Side-chain replacements in a minibinder for a CRM domain-containing protein

The target was a CRM domain-containing protein from Pseudomonadota.

Target sequence: MLDAKHRQALRGQAHALKPVVIIGAHGITDGVLAELEVAIHAHELVKVRLPQVSHDERDAMIKTLSTASHADVVGHIGRVLILYRPRPAAAPKR

Starting binder sequence: SNEEEIEEIIQERLEELFAKYMKEYIRENGLSGPADVPDEVFEKTAAEVEKIVLAQVAKEFSQ

Predicted structure:
């Protein structure tokens, strides 16, 4: 669960990151969502570059990405969105 | 393309100005660092910076 202190710390950590998922003019496709899943599982804290759209469209995209990826929105600056989904605590190996 | 270059310039300027405003806010309010910046301040600053940079670039590229 992401409280305000944790979210704020994550924003500091995200500063140096580069976007690893870039969403183009075709928007949020199944391919984009699959790419996001791989990235967020690998990194937990990721930046996503959004396309140039209206502010309302951008807000809608942010909600869609957060919901589909089950990730918390850490924040955004312009068209760069910051998402966080921690991996589950270490599961027993067989 | 020229459009992709302009959008990269916009995003670079947004992040630079945002970092400047955050640094000033942290200093002016005696905060220990970015983790102490309230959400509302982060969000309002991001919106304000975007408005400033988009207006700036619109003038610069409209001649």

All structures and outcomes here were computed, and no experiment supports the predicted quality of any interface.

The first mutant carried Phe42Trp in the binder's second helix, where phenylalanine had rested against target Arg11 and Ile77. It outperformed the starting design in silico and became the running best. Tryptophan kept those partners and also reached target Gly75 and Ile82, while binder Glu43 gained a salt bridge to Arg11. The larger ring probably covered more of the surface between the target's helix and strands.

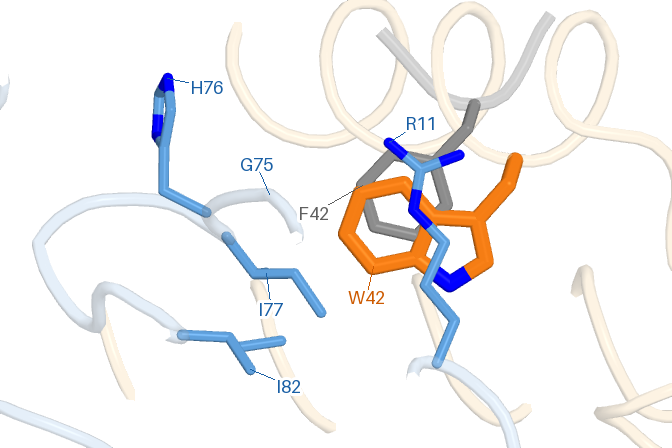
Phe42Trp, with the old side chain in gray, the new one in orange, and target Arg11, Gly75, His76, Ile77 and Ile82 in blue. Here and below, any dashes link polar atoms that lie close in one sampled model; the text follows the consensus of the predictions, so the two can differ.

Next came Glu8Asp + Phe18Tyr + Glu50Gln + Leu54Glu. Binder Glu8 had formed salt bridges with target Arg49 and Arg79, and Phe18 had lain against Ile77. Glu50 had engaged target His55 and Arg58, while Leu54 had grazed His55. This mutant underperformed the running best in silico by a wide margin. Asp8 held only Arg49, Gln50 merely brushed Gly78, and Glu54 found no lasting partner. Tyr18 stayed on Ile77, but binder Trp42 lost that residue and Gly75. Lost charge pairing and poorer tryptophan packing may both have mattered, despite new contacts elsewhere, but no single replacement could be blamed.

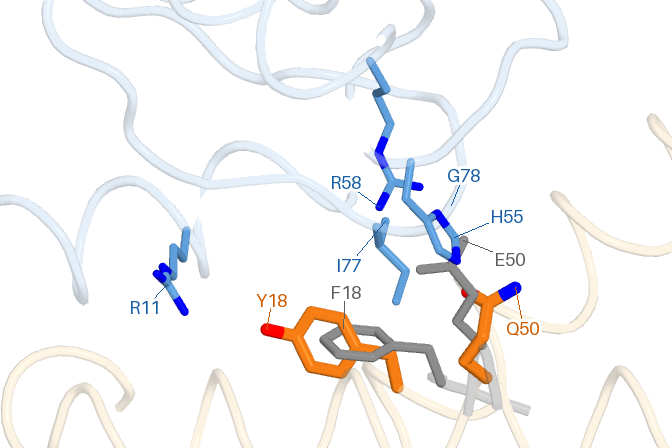
Glu50Gln and Phe18Tyr with target Arg11, His55, Arg58, Ile77 and Gly78.

Glu8His changed only the first-helix glutamate that paired with target Arg49 and Arg79. In silico, it underperformed badly, and the binder could not be placed reliably on the target. A shorter, largely neutral histidine was presumably a poor substitute for a carboxylate between arginines.

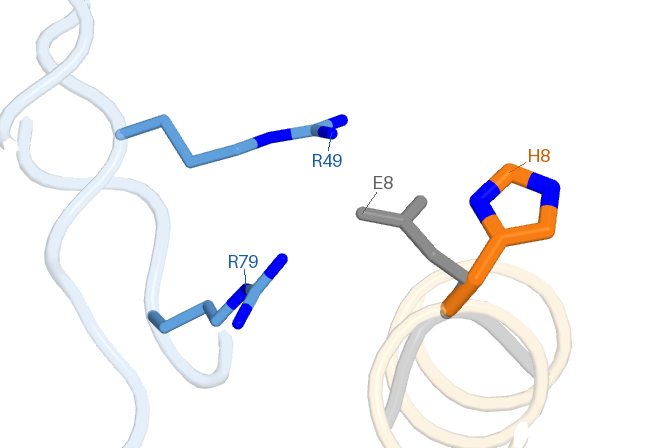
Glu8His, laid onto the earlier design's pose, with target Arg49 and Arg79.

Glu7Lys reversed the charge of the neighboring binder residue, which had leaned on target Gln52. The mutant fell far short of the running best in silico, with no trustworthy binding mode. Target Arg79 lay nearby and had paired with Glu7 in the starting design, so repulsion of the lysine was a plausible cause.

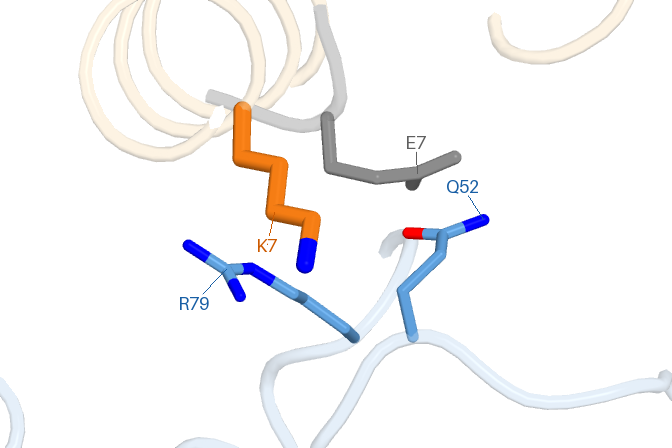
Glu7Lys with target Gln52 and Arg79.

In Glu8Asn + Gln11Arg + Ala35Ser + Glu50Asn, both glutamates that paired with target Arg49, Arg79 and Arg58 were replaced. Binder Gln11 had hydrogen-bonded to the backbone of target Ile77 and Arg79 and touched Val80, and Ala35, in the binder's loop, had met target Ala9. The combination heavily underperformed in silico, and its position on the target was uncertain. Removing acids and adding an arginine probably suited this basic surface poorly, although the individual effects could not be separated.

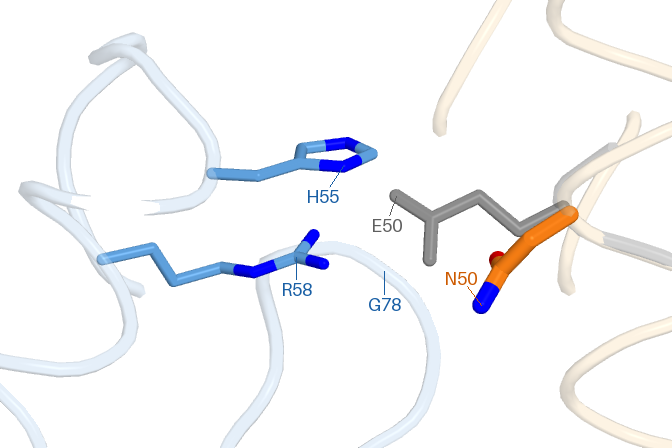
Glu50Asn, laid onto the earlier design's pose, with target His55, Arg58 and Gly78.

Glu50Val acted alone on the second-helix residue that hydrogen-bonded to target His55 and formed a salt bridge with Arg58. Here too the mutant underperformed severely in silico, giving no dependable model of the complex. Valine could supply neither interaction. Since the mutants containing Gln50 or Asn50 had also fared badly, the negative charge seemed the likeliest requirement.

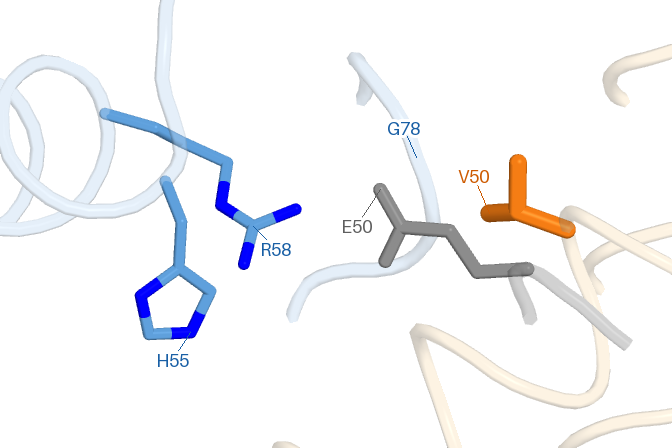
Glu50Val with target His55, Arg58 and Gly78.

Glu43Tyr put an aromatic ring in place of the binder glutamate paired with target Arg11. It underperformed in silico, though less drastically. Tyrosine still made a hydrogen bond to Arg11, but a neutral partner probably offered the arginine less than the salt bridge had.

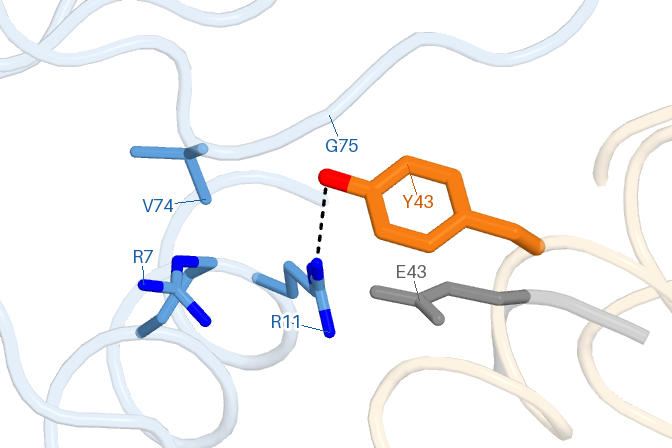
Glu43Tyr with target Arg7, Arg11, Val74 and Gly75.

In the binder's loop, Pro34His replaced a proline that sat against Gly12 of the target's first helix. The result was a large underperformance in silico, without a credible docked arrangement. Glycine leaves a shallow patch on a helix, and a polar ring may have fitted it poorly.

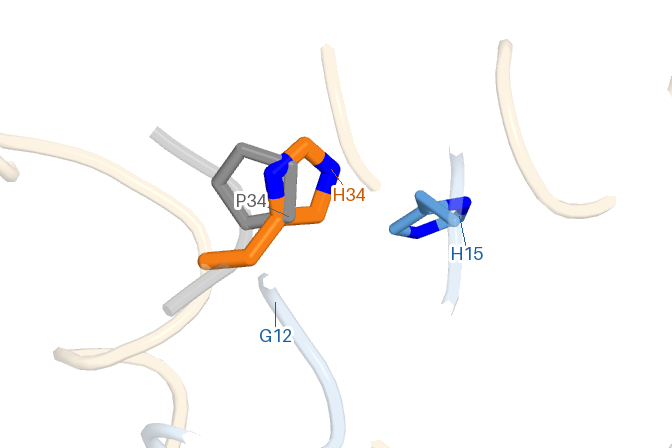
Pro34His with target Gly12 and His15.

Pro34Gln put a flexible amide at the same loop position, where proline covered target Gly12. This mutant also underperformed in silico, by a smaller margin than the histidine mutant. Glutamine settled against target His15 and gave up Gly12. Together, these results suggested that the patch preferred a nonpolar cover.

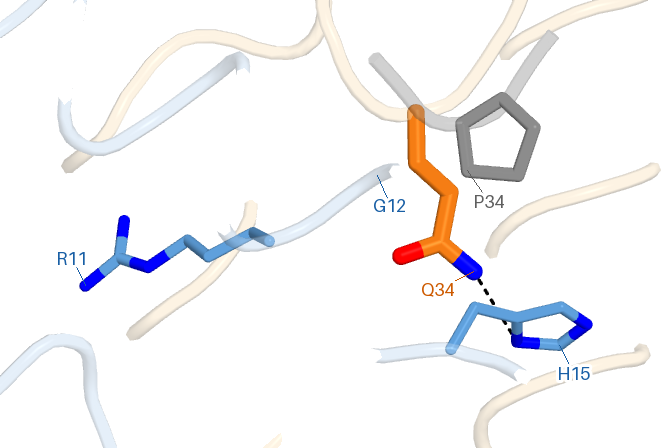
Pro34Gln with target Arg11, Gly12 and His15.

Phe18His exchanged the first-helix ring that lay on target Ile77 for a smaller, more polar one. It outperformed the running best in silico and was carried forward alongside Trp42. Histidine still packed against Ile77, and binder Glu15 gained a salt bridge with target Lys47. However, binder Glu7 left Gln52 and Glu50 lost its hydrogen bond to His55, so the contacts gave no clear explanation for the gain.

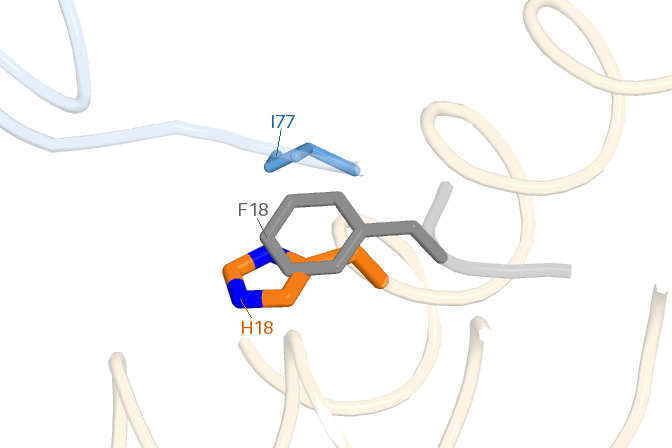
Phe18His with target Ile77.

Glu15Gln neutralized the binder residue that had just paired with target Lys47. In silico, the mutant was level with the running best, and it was not kept. Gln15 hydrogen-bonded to the same lysine. Binder Gln11 lost its bonds to the target backbone, while Glu7, Leu14 and Glu50 picked up packing contacts. Either these shifts offset one another or the charge at position 15 mattered little.

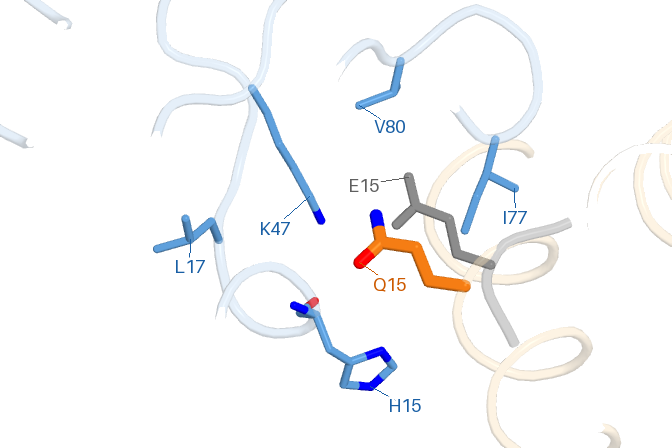
Glu15Gln with target His15, Leu17, Lys47, Ile77 and Val80.

Ala46Met lengthened a second-helix side chain that had only skimmed target His76 and Ile77. The mutant underperformed markedly in silico, and no convincing placement emerged. The alanine's light contact probably did not mean there was spare room, and a long side chain may have held the helix away from the target strand.

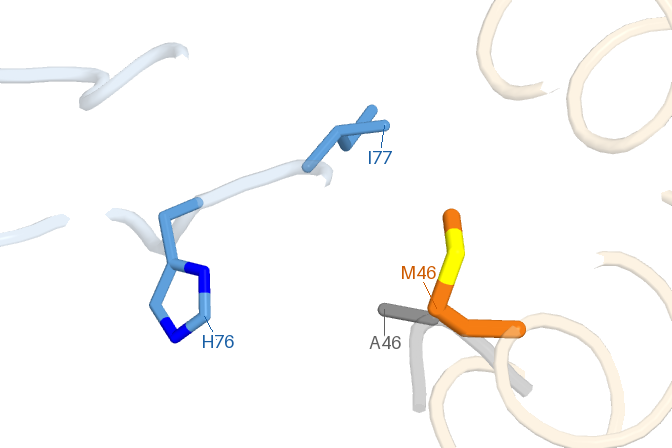
Ala46Met with target His76 and Ile77.

Ala19Ile enlarged another binder alanine, this one in the first helix and just within reach of target His15. It neither outperformed nor underperformed in silico, so alanine was retained. Isoleucine did pack against His15, which suggested that there was space here but little to gain from nonpolar contact alone.

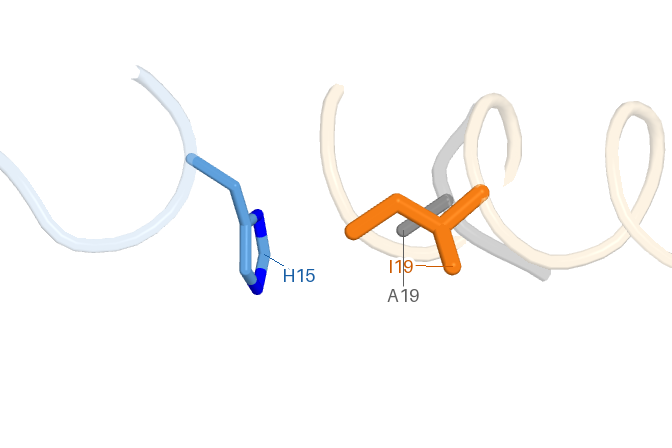
Ala19Ile with target His15.

Asp39Glu added a methylene to a second-helix acid that had formed salt bridges with target Arg7 and Arg11 and a hydrogen bond with Gln8. This mutant outperformed the running best in silico and took its place. Glutamate kept the Arg7 salt bridge, though not the one to Arg11, and lay against Ala4 and Gln8. Binder Pro34, Ala35 and Glu7 regained contact with target Gly12, Ala9 and Gln52, respectively, while Glu15 let go of Lys47. The extra length may have let the binder settle better along the target helix while keeping its charge.

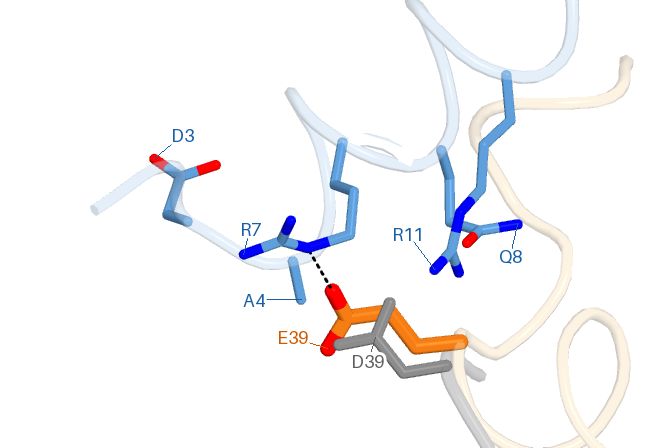
Asp39Glu with target Asp3, Ala4, Arg7, Gln8 and Arg11.

Glu43Asp shortened the binder acid that both lay against target Arg11 and paired with its charge. The mutant matched the running best in silico and was set aside. Aspartate preserved the salt bridge without the packing, while binder Glu39 gained packing with Arg7 and Trp42 with Ile82. Taken with the tyrosine result, this suggested that charge counted for more than length at position 43.

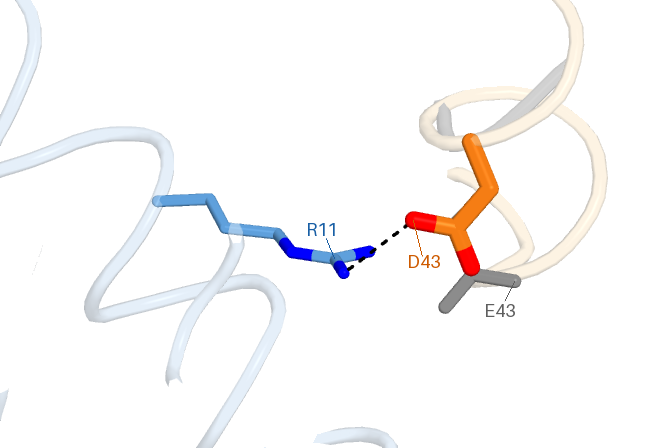
Glu43Asp with target Arg11.

Leu54Glu was then tried by itself, at a second-helix position where leucine had no consistent contact with the target. It made no appreciable difference in silico, and leucine stayed. Glutamate only brushed target His55, probably too lightly to matter, and binder Glu8 regained a salt bridge with Arg49.

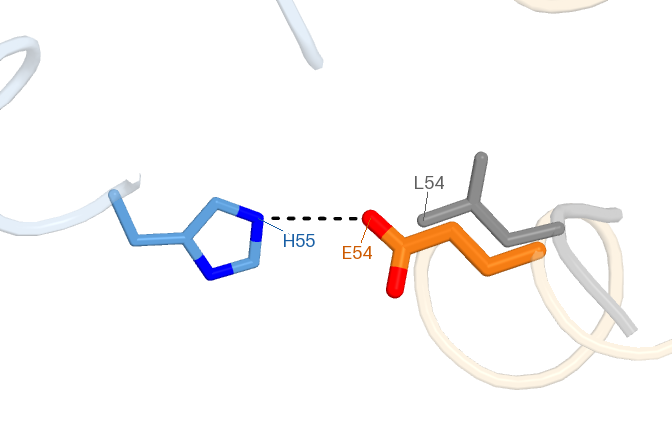
Leu54Glu with target His55.

The next mutant combined Leu14Ile + Ala19Asp + Pro34Ile + Leu54Glu. Binder Leu14 had made glancing contact with target Ile77 and Gly78, as had Ala19 with His15. Pro34 had covered Gly12, and Leu54 had lacked a regular partner. The set outperformed the running best in silico, and all four replacements were carried forward. Ile14 packed against Ile77 and Gly78, Asp19 hydrogen-bonded to His15, and Glu54 did likewise with His55. Ile34 spread across target Arg11, Gly12 and His15, with its backbone bonded to Gln8, consistent with a nonpolar preference at this site. Binder Gln11 and Glu39 also gained packing, although Ala35, Asp36 and Trp42 lost contacts. Broader nonpolar coverage and polar partners for the histidines were plausible reasons, but no replacement could claim the credit, and Glu54 alone had been neutral.

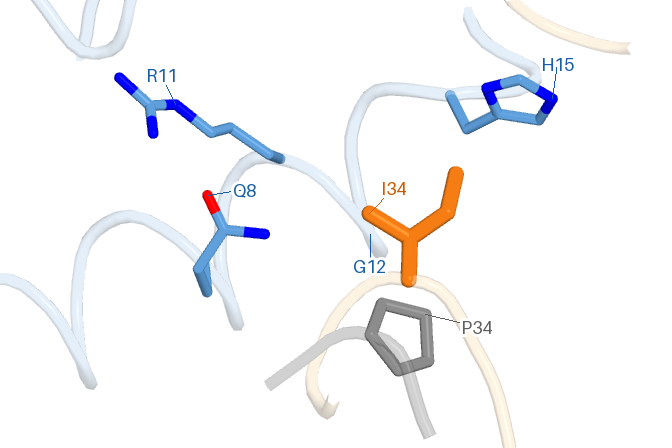
Pro34Ile with target Gln8, Arg11, Gly12 and His15.

Glu7Ala + Gln11Leu + Ile34Leu + Glu54His followed. Binder Glu7 had touched target Gln52, and Gln11 had bonded to the backbone of Ile77 and Arg79 while packing along Gly78 to Val80. Ile34 had covered the patch around Gly12, and Glu54 had bonded to His55. In silico, this mutant underperformed the running best. Leu11 rested on Arg49 and Arg79, but its side chain could not form hydrogen bonds. Ala7 scarcely reached Arg79, Leu34 lost His15, and His54 had no stable partner. Binder Glu50 also lost its bond to His55. These losses probably outweighed the contacts recovered by binder Glu15, Ala35 and Asp36, though their shares were unresolved.

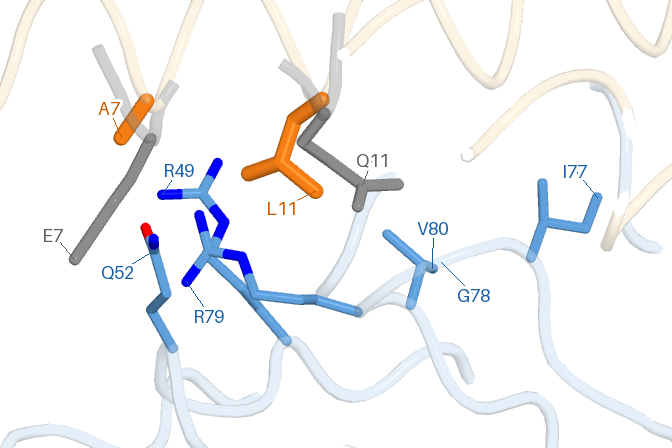
Gln11Leu and Glu7Ala with target Arg49, Gln52, Ile77, Gly78, Arg79 and Val80.

Gln11Asp + Glu39Asp + Trp42Met + Ala46Tyr altered both binder helices. Gln11 had held the target backbone at Ile77 and Arg79, and Glu39 had lain along Ala4 and Gln8 while pairing with Arg7 and Arg11. Trp42 had spanned target Gln8, Arg11, Gly75, Ile77 and Ile82, with Ala46 just reaching His76 and Ile77. The mutant underperformed in silico by a large margin, and the binder shifted on the target. Asp11 traded the backbone bonds for salt bridges to Arg49 and Arg79, and Asp39 kept its salt bridges but lost its packing. Met42 made only faint contacts, Tyr46 pressed on Ile77 and Gly78, and binder Ile14 came away from both. Losing the large ring while crowding position 46 may have displaced the binder, and the added salt bridges evidently did not compensate.

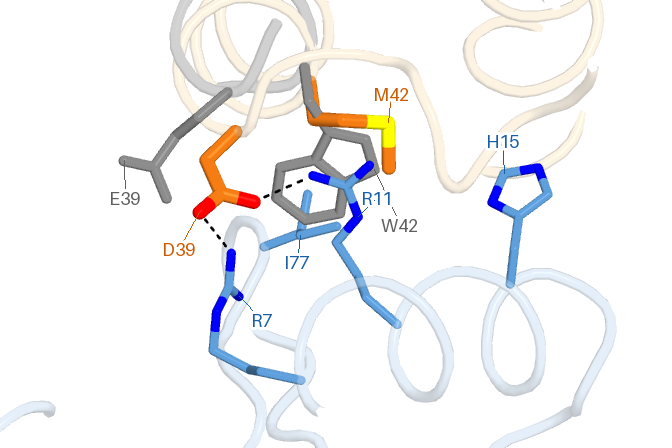
Trp42Met and Glu39Asp, with the old binder laid onto the new pose, beside target Arg7, Arg11, His15 and Ile77.

The best design overall therefore carried Leu14Ile + Phe18His + Ala19Asp + Pro34Ile + Asp39Glu + Phe42Trp + Leu54Glu. It far outperformed the starting design in silico, and its interface was predicted with confidence.

Final binder sequence: SNEEEIEEIIQERIEELHDKYMKEYIRENGLSGIADVPEEVWEKTAAEVEKIVEAQVAKEFSQ

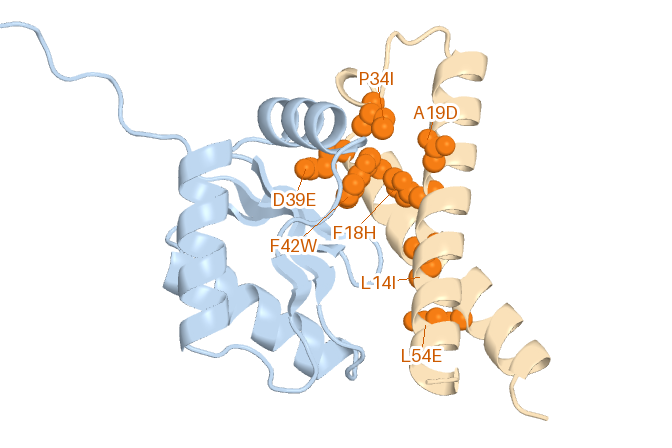
The whole final complex, with the target in pale blue, the binder in pale orange, and side chains that differ from the start as orange spheres.

For this target, the predictions favored a nonpolar center bordered by acids. At the center, they preferred tryptophan at binder position 42, between target Arg11 and Ile77, and histidine over phenylalanine at 18, with alanine left at 46. Binder Gln11 supplied hydrogen bonds to the target backbone, and every mutant replacing it underperformed, though always with other changes. Isoleucines at binder positions 14 and 34, and Asp19 and Glu54 facing the target histidines, were favored only as a group.

Around the edge, the predictions favored glutamate at binder position 39 for target Arg7 and Arg11, either acid at 43 for Arg11, and glutamate at 50 for Arg58. They also supported keeping binder Glu7 and Glu8 near target Arg49 and Arg79, although neither formed a salt bridge in the final model. Binder positions 15 and 54 appeared more forgiving. The changes to avoid, by these predictions, were neutralizing or reversing the acids near the target's arginines, putting histidine or glutamine over target Gly12, and adding bulk at binder position 46.